A phenylalanine on one of the target's helices formed the greasy centre of this site, with acidic and basic residues close by. The target was the holo-[acyl-carrier-protein] synthase of the Bacillus cereus group, an enzyme that attaches the phosphopantetheine arm to acyl carrier protein. The binder was a nanobody, which reached the site with its three variable loops, CDR1, CDR2 and CDR3.

Every structure and every outcome described here was computed by a predictive model; none was measured, and whether any of these designs really binds is unknown.

Target sequence: MILGIGFDLVEIERVSRIYKRSPRILQTFLTNKEKVYFDQIMNEHRKFEWLSGRFSAKEAAIKAISSGLGILIKFTDIEILYDELGRPTICLTDEIQSKLLFRVNWNLSITHTKTTAGAFVIIEKIL

Starting binder sequence, the first parent sequence: QVQLVESGGGLVQAGGSLKVSCAASGRDVFIAIFAWFRQAPGKEREFVSGIDWLERTLYADSVKGRFTISRDNTKNTVSLQMDSLKPEDTAVYYCAAVDGFASLGYIRFAADYWGQGTQVTVSS

Backbone model:
Amino acid sequence: MILGIGFDLVEIERVSRIYKRSPRILQTFLTNKEKVYFDQIMNEHRKFEWLSGRFSAKEAAIKAISSGLGILIKFTDIEILYDELGRPTICLTDEIQSKLLFRVNWNLSITHTKTTAGAFVIIEKIL
Amino acid sequence: QVQLVESGGGLVQAGGSLKVSCAASGRDVFIAIFAWFRQAPGKEREFVSGIDWLERTLYADSVKGRFTISRDNTKNTVSLQMDSLKPEDTAVYYCAAVDGFASLGYIRFAADYWGQGTQVTVSS
């Protein structure tokens, strides 16, 4: 049973411009593990494609959980890392996970053009 | 800790314009979402407008088309330009902020920091 759906698009140049003016956004945007991954990306264009993808994915996840479950969360409550197949996967912090009355599956897809990052999230109930 | 300080309130005649501003200060501060709320005497505090770090905006229906929110990320400031003011816009205007990243709609229901408010009075 689908509980919620979220979708978001963001301009990569807008993300890169704001980051360059205020690099400290990483402290309020990314988890520690995500920051480690971000720091390992050497190519500047790939850094901002990656960062924009994470922003759109977290926005989509927040929209999905708020519309489906009525839970309000922050970006740092969401961690998006890679599974063994290289797919981005969503994990919630323990604090937010404890608010859920049942287990859910997160389905996430992230894509980019040269100028735009986008993400789509579906939350399913595990029965 | 983040401190929010509002300025620019005052007295204005109906149909006039006024700009209120809010500065965020603190150690290594970056504000993901700024918002304006207002509270008229005897009423509950209500959402007026919000703006995220990508400058996407939200407005309450009662102010849409008359009020414009903007921010300066370099100075960590947010402003509310209020045009075509009405007596029912009379209130204490509060700056509010979320210090982490959140959906822009989040600010309507909760904020981490609040200013002390600035009085806006619209005479008929």

Residues are numbered sequentially along each chain, not by an antibody scheme. The phenylalanine is the target's Phe55. In the starting model, binder Trp53, Leu54, Arg56 and Phe101 all packed against it.

## Round 1: L54F, R56S, D99S

Two changes fell in CDR2 and one in CDR3. Leu54 packed on the target's Arg14, Ile18 and Phe55, and its backbone hydrogen-bonded to Arg14. Arg56 formed salt bridges with the target's Asp8 and Glu59, while Asp99 only grazed Lys74. The triple variant was predicted to bind more weakly, so the parent sequence stayed. The model gave no reliable placement for it, so new contacts could not be read. Serine cannot carry arginine's positive charge, which may have contributed, but the three effects were not separated.

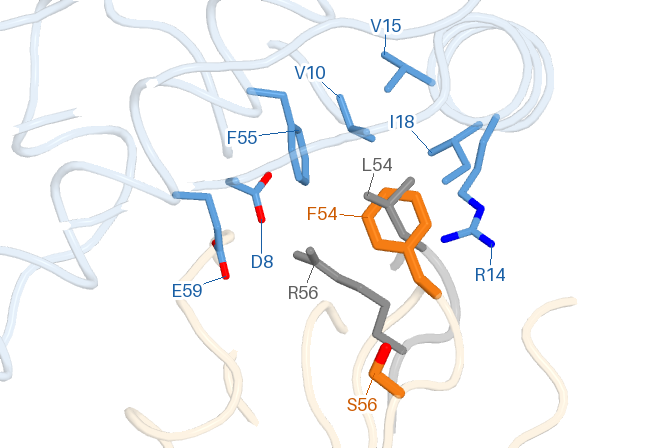
Close-up of L54F and R56S, with the old side chains in gray, the new ones in orange and the target's residues, including Arg14, Ile18, Phe55 and Glu59, in blue. Only one of the repeated predictions is pictured each time, with dashes for its possible hydrogen bonds; the discussion ignores those that don't recur across predictions.

## Round 2: D112S

Asp112, late in CDR3, formed a salt bridge with the target's Lys74. Replacing it with serine was expected to leave affinity about where it was, and the parent sequence was kept. Ser112 had no lasting contact with the target, though binder Tyr106 now also packed on the target's Ser66. The lost salt bridge was probably worth little in this model.

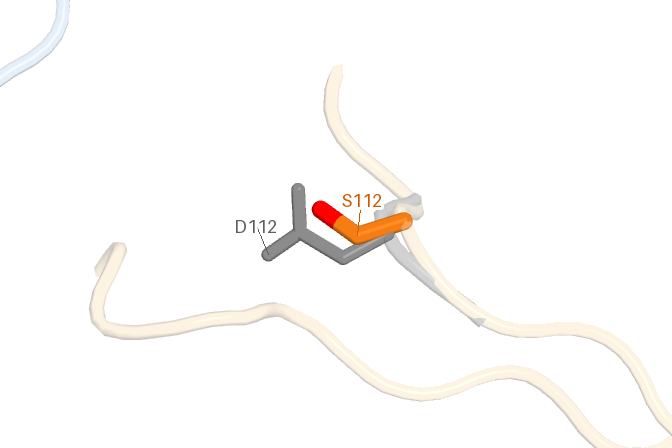
Close-up of D112S, with the old binder laid onto the new pose and no target residue near enough to be drawn.

## Round 3: F30W, R56V, S103M

Phe30 in CDR1 packed on the target's Ser22 and Ile25. Arg56 bridged to Asp8 and Glu59, and Ser103 in CDR3 rested on Ile62. Together the changes were expected to reduce affinity, and the parent sequence went forward unaltered. Once more the modelled pose was too uncertain to interpret. Valine is uncharged and could not have answered the two acids, a plausible part of the loss, though the larger side chains at 30 and 103 may have mattered too.

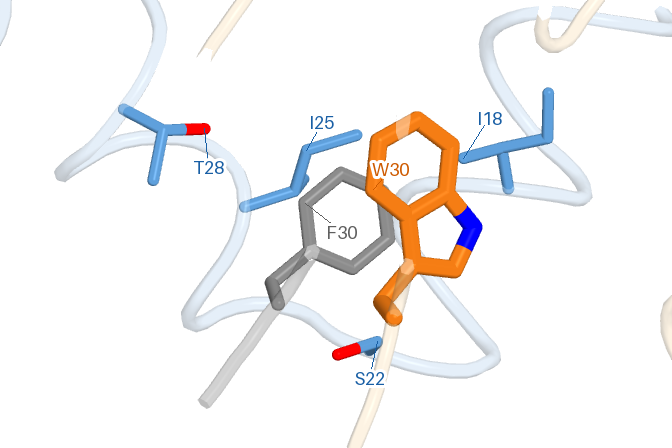
Close-up of F30W, drawn with the target's Ile18, Ser22, Ile25 and Thr28.

## Round 4: D28M, R56K, Y106F

Asp28 in CDR1 formed a salt bridge with the target's Arg24. Arg56 held its place between Asp8 and Glu59, and Tyr106 in CDR3 packed on Leu72 and Lys74. This combination was predicted to bind more weakly than the parent sequence, which therefore stood. No dependable set of new contacts emerged. Methionine removed the negative charge facing Arg24, one possible reason; lysine kept the positive charge at 56, so charge there cannot be the explanation.

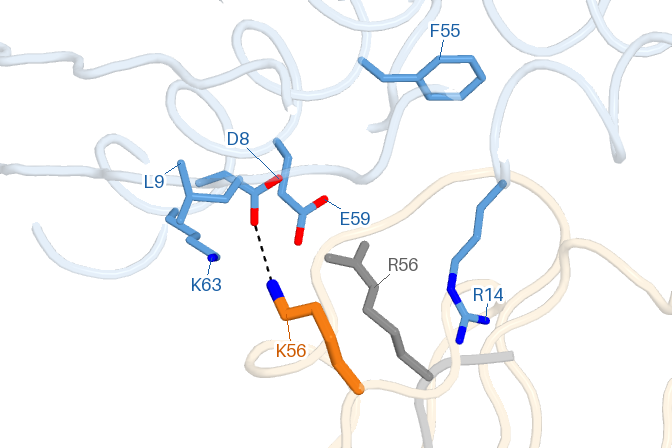
Close-up of R56K, drawn with the target's Asp8, Leu9, Arg14, Phe55, Glu59 and Lys63.

## Round 5: F30D, F101R, F109R

Three binder phenylalanines were replaced by charged residues. Phe30 packed on the target's Ser22 and Ile25. Phe101 packed on Ile25, Thr28, Phe29, Phe55 and Phe75, and shared a backbone-to-backbone hydrogen bond with Phe75. Phe109 packed on Leu72. The variant was predicted to bind much more tightly and became the new parent sequence.

The pose shifted. Asp30 hydrogen-bonded to the target's Ser22 and formed a salt bridge with Arg24. Arg101 kept the backbone bond and packed on Thr28, Lys74 and Thr76, despite sharing Lys74's charge. Arg109 hydrogen-bonded to Ser66 and still packed on Leu72. Elsewhere, binder Ile31 now met Ile25 and Thr28, and Asp99 bridged to Lys74. An acid beside Arg24 is sensible chemistry, but the gain belongs to the trio as a whole.

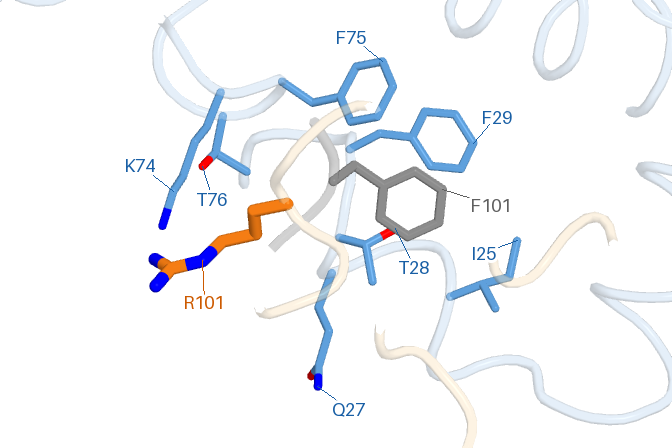
Close-up of F101R, drawn with the target's Ile25, Gln27, Thr28, Phe29, Lys74, Phe75 and Thr76.

## Round 6: I31F, L54E, D112W

Ile31 packed on the target's Ile25 and Thr28. Leu54 lay on Arg14, Val15, Ile18 and Phe55, with its backbone bonded to Arg14, and Asp112 hardly reached Lys74. The set was expected to reduce affinity sharply, leaving the parent sequence in place. The model could not settle on a pose. Glutamate put a charge where leucine had met greasy residues, a likely but unisolated cost.

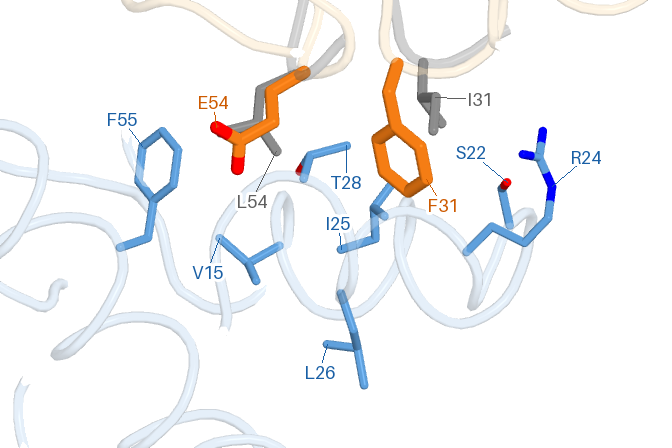
Close-up of L54E and I31F, with the variant laid onto the earlier design's pose and target residues including Val15, Arg24, Ile25, Thr28 and Phe55.

## Round 7: I31L

This single change in CDR1 altered the shape of a greasy side chain but not its character. Ile31 had packed on the target's Ile25 and Thr28. Leucine was predicted to bind more tightly, and I31L joined the parent sequence. Leu31 kept both contacts and added Arg24 and Gln27, so the likely benefit was broader packing.

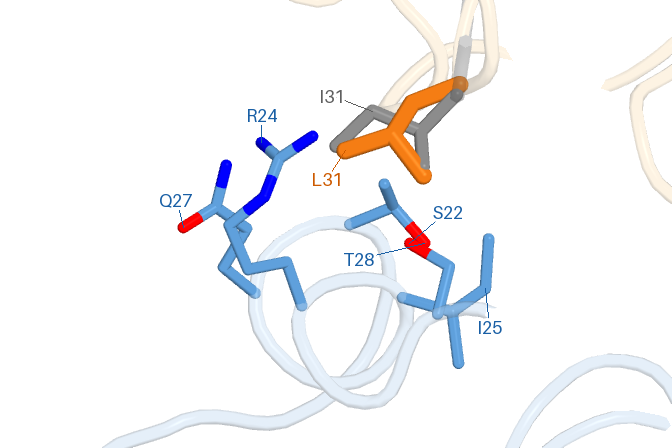
Close-up of I31L, drawn with the target's Ser22, Arg24, Ile25, Gln27 and Thr28.

## Round 8: R56H

Arg56 formed a salt bridge with the target's Asp8 and packed on Phe55, although it also sat near the like-charged Lys63. Histidine in its place was expected to reduce affinity greatly, and the parent sequence was retained. His56 scarcely touched Arg14 and made neither of the old favorable contacts; binder Leu31 also lost Gln27. Histidine is shorter than arginine and often uncharged, which probably explains much of the loss.

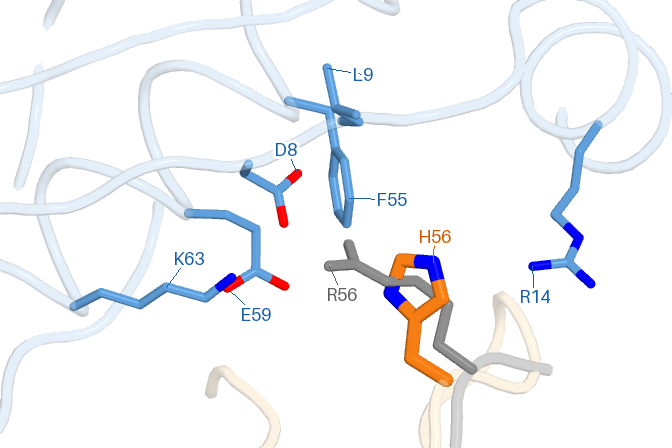
Close-up of R56H, drawn with the target's Asp8, Leu9, Arg14, Phe55, Glu59 and Lys63.

## Round 9: D30W, R101H, R109V

Asp30 hydrogen-bonded to the target's Ser22 and bridged to Arg24. Arg101 packed on Thr28, Lys74 and Thr76 and kept its backbone bond to Phe75, while Arg109 packed on Leu72. The variant was predicted to bind far more weakly, so none of the three was carried forward. Trp30 packed on Ile18, Arg21 and Ser22. His101 hydrogen-bonded to the backbone of Gln27 and kept Thr28 and the Phe75 bond, and Val109 stayed on Leu72. Binder Leu31, however, lost Arg24, Gln27 and Thr28. Losing the acid beside Arg24 may have hurt, though the changes came together.

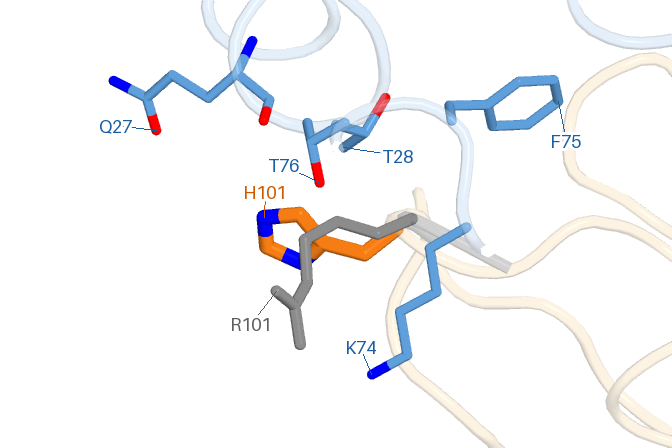
Close-up of R101H, drawn with the target's Gln27, Thr28, Lys74, Phe75 and Thr76.

## Round 10: L54V

Leu54 packed on the target's Arg14, Val15, Ile18 and Phe55, and its backbone hydrogen-bonded to Arg14. Valine alone was expected to reduce affinity, and the parent sequence did not change. Val54 kept the backbone bond, Arg14 and Phe55, but no longer reached Val15 or Ile18. The smaller side chain probably covered too little of the greasy surface.

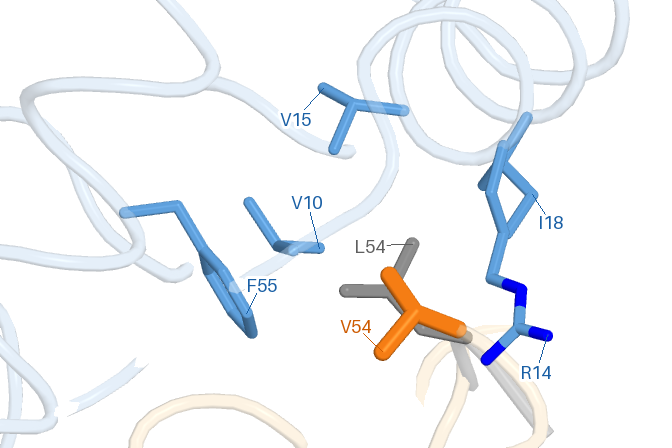
Close-up of L54V, drawn with the target's Val10, Arg14, Val15, Ile18 and Phe55.

## Round 11: A102Y

Ala102 in CDR3 only brushed the target's Lys74 and Phe75. With tyrosine there, the variant was predicted to bind more tightly, and A102Y was taken into the parent sequence. Tyr102 packed on Lys74. Elsewhere, binder Glu55 bridged to Arg17 and packed on Ile18, and Ser103 hydrogen-bonded to Glu59, while Asp99 lost its salt bridge with Lys74 and Ser103 its packing on Phe75. A large aromatic ring had more surface to offer than alanine's methyl group, the likeliest source of the gain.

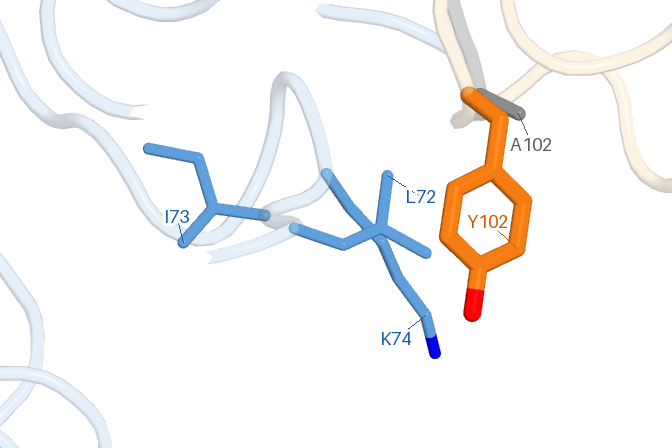
Close-up of A102Y, drawn with the target's Leu72, Ile73 and Lys74.

## Round 12: G105I, A110K, A111V

None of these three CDR3 residues had a steady contact with the target. Together the changes were expected to enhance affinity, and all three entered the parent sequence. Ile105 packed on the target's Ile62 and Lys63; Lys110 and Val111 still touched nothing there. Binder Tyr106 gained Ile62 and Ser103 regained Phe75, although Arg56 lost its bridge to Glu59 and Arg101 its packing on Thr76. The new greasy contact at Ile62 is a reasonable explanation, but the other two changes were never tested apart from it.

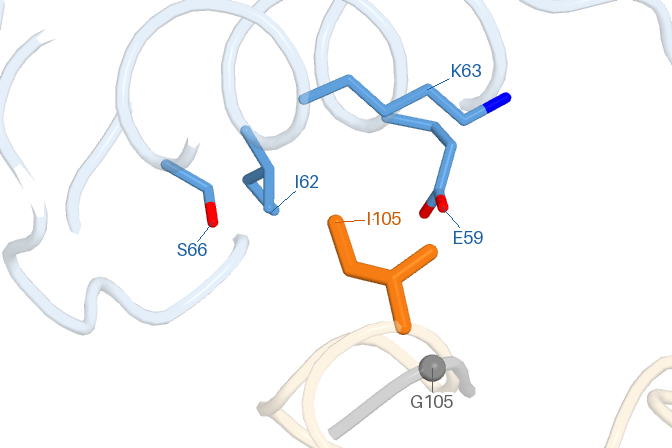
Close-up of G105I, drawn with the target's Glu59, Ile62, Lys63 and Ser66.

## Round 13: S103G

Ser103 hydrogen-bonded to the target's Glu59 and packed on Ile62 and Phe75. Glycine was predicted to bind more weakly, and serine stayed in the parent sequence. Gly103 barely met the same three residues, though binder Tyr106 picked up Ser66. With no side chain, glycine could not replace serine's hydrogen bond, the probable cause.

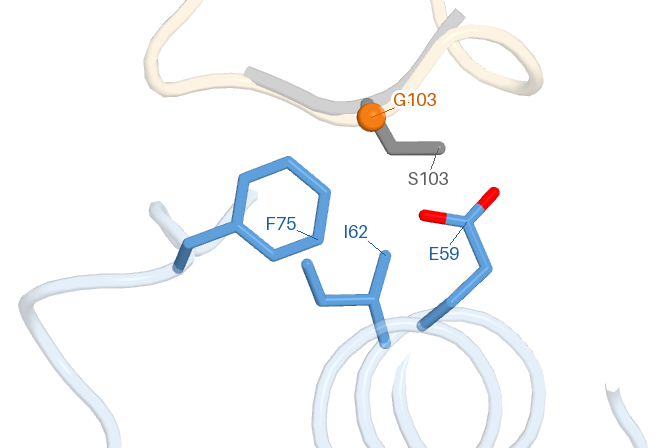
Close-up of S103G, drawn with the target's Glu59, Ile62 and Phe75.

## Round 14: R101L

Arg101 packed on the target's Thr28 and Lys74, lay close to Lys74's matching charge, and shared a backbone hydrogen bond with Phe75. Leucine was expected to make no real difference to affinity, so the parent sequence kept arginine. Leu101 preserved the packing and the backbone bond. The positive charge itself therefore seems to have contributed little here.

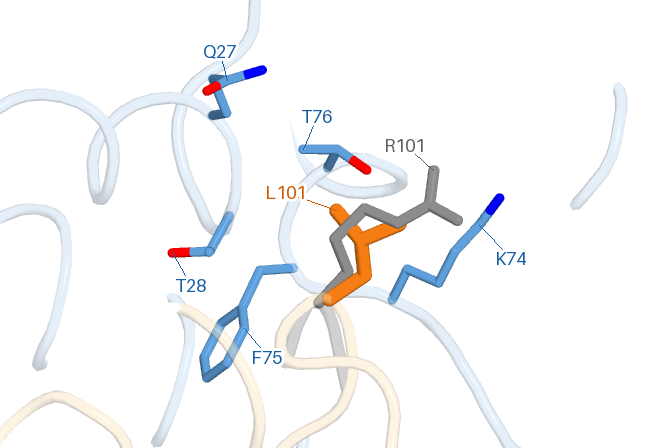
Close-up of R101L, drawn with the target's Gln27, Thr28, Lys74, Phe75 and Thr76.

## Round 15: L31E, Y106Q, R109K

Leu31 packed on the target's Arg24, Ile25 and Thr28. Tyr106 packed on Ile62 and Leu72 and hydrogen-bonded to the backbone of Ile73. Arg109 bonded to the backbone of Gly70 and packed on Leu72. Predicted affinity was about level, and the parent sequence remained. Glu31 kept its packing and gained a salt bridge with Arg24, but binder Asp30 lost its own. Gln106 matched tyrosine's contacts, Lys109 lost touch with the target, and Glu55 lost Arg17 and Ile18. Swapping one acid for another at Arg24 may have helped the losses and gains cancel.

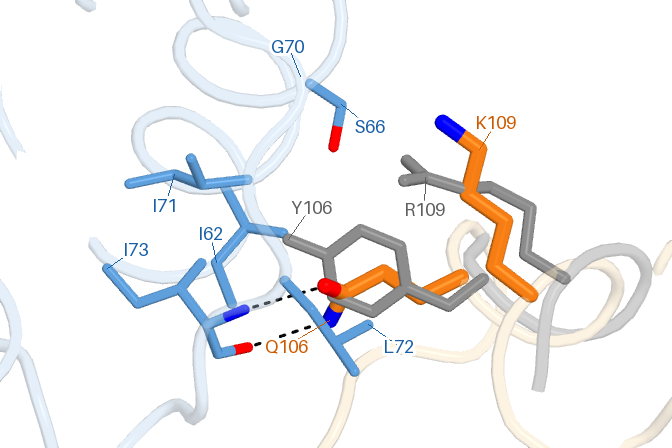
Close-up of Y106Q and R109K, drawn with the target's Ile62, Ser66, Gly70, Ile71, Leu72 and Ile73.

## Round 16: E55I

Glu55 in CDR2 formed salt bridges with the target's Arg17 and Arg21 and packed on Ile18. Isoleucine was expected to leave affinity essentially unchanged, and glutamate stayed in the parent sequence. Ile55 hardly touched Arg14 and replaced none of those contacts. The contact picture alone does not explain why losing them cost so little.

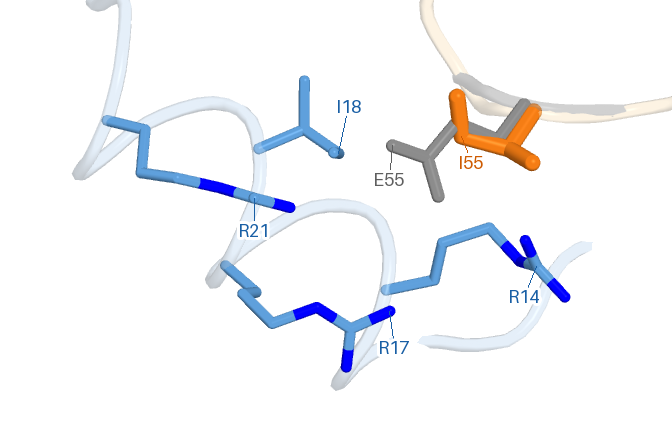
Close-up of E55I, drawn with the target's Arg14, Arg17, Ile18 and Arg21.

## Round 17: L31W, S103Y, R109V

Leu31 packed on the target's Arg24, Ile25 and Thr28. Ser103 hydrogen-bonded to Glu59 and rested on Ile62 and Phe75, and Arg109 held Gly70's backbone and Leu72. The trio was predicted to bind much more weakly, so the parent sequence was untouched. Trp31 kept the old packing, added Ser22 and hydrogen-bonded to Thr28. Tyr103 packed on Glu59, Ile62 and Lys63 and bonded to Lys63, while Val109 touched nothing steadily. Binder Asp30 lost its bridge to Arg24. So large a drop is not accounted for by these contacts, several of which were gains.

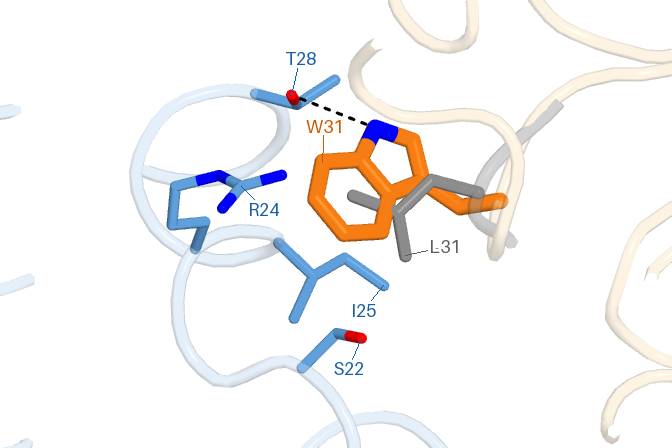
Close-up of L31W, with the old binder laid onto the new pose and the target's Ser22, Arg24, Ile25 and Thr28 drawn.

## Round 18: L31I, R101K, I107V

Leu31 packed on the target's Arg24, Ile25 and Thr28; Arg101 packed on Thr28 and Lys74 and kept its backbone bond to Phe75; Ile107 had no steady contact. The variant was expected to bind about as well as the parent sequence, which was not replaced. Ile31 kept its contacts and added Gln27, Lys101 repeated arginine's, and Val107 still touched nothing. Each swap was between similar side chains, which fits the flat result.

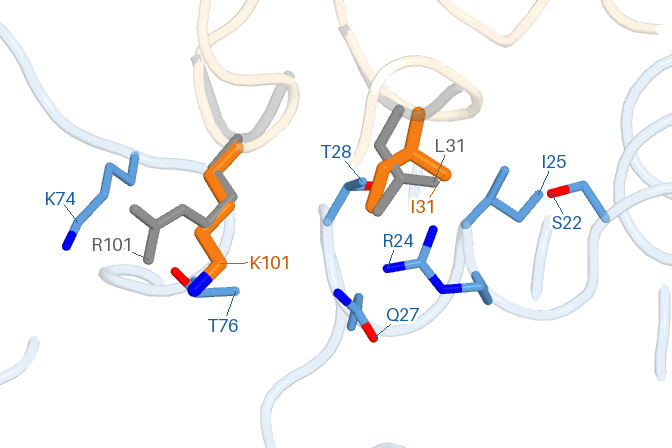
Close-up of L31I and R101K, drawn with target residues including Arg24, Ile25, Gln27, Thr28 and Lys74.

## The final design

The best design was the parent sequence set in round 12, carrying F30D, I31L, F101R, A102Y, G105I, F109R, A110K and A111V. It was predicted to bind far more tightly than the starting binder, with a confidently modelled interface.

Final binder sequence: QVQLVESGGGLVQAGGSLKVSCAASGRDVDLAIFAWFRQAPGKEREFVSGIDWLERTLYADSVKGRFTISRDNTKNTVSLQMDSLKPEDTAVYYCAAVDGRYSLIYIRRKVDYWGQGTQVTVSS

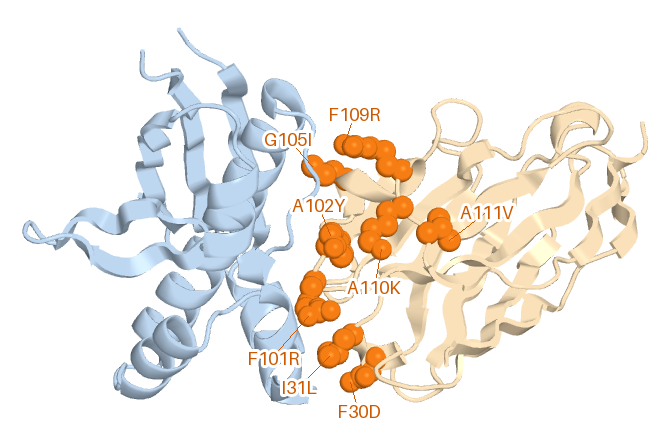
The whole final complex, with the target in pale blue, the binder in pale orange and the side chains that differ from the start as orange spheres.

## What this target wants from a binder

The predictions favored a CDR2 anchor of leucine at 54 and arginine at 56. Leu54 covered the target's Val15, Ile18 and Phe55, and valine alone was worse. Arg56 paired with Asp8 and packed on Phe55; histidine alone was much worse, and serine, valine and lysine all appeared in losing combinations.

In CDR1, they favored acids at 28 and 30 facing the target's Arg24, though neither was tested alone. Position 31 suited a medium-sized greasy residue. Leucine beat isoleucine in a direct swap, but isoleucine and glutamate each came out level in later combinations, so that preference is soft. Phenylalanine and tryptophan there appeared only in combinations that lost heavily.

In CDR3, they favored a small, hydrogen-bonding serine at 103, near the target's Glu59, and a tyrosine at 102 against Lys74. Isoleucine at 105, against Ile62, came with a gain shared by two other changes. Position 101 was forgiving: leucine matched arginine, and lysine came out level in company. So were 55, where isoleucine matched glutamate, and 112, where serine matched aspartate in the starting design.

The predictions advised against shrinking Leu54, replacing Arg56 or stripping Ser103 to glycine. They also gave reason for caution about tryptophan at 30 or 31 and valine at 109, although those losses always came in company. Lastly, more contacts did not always mean tighter predicted binding, and lost salt bridges were not always costly.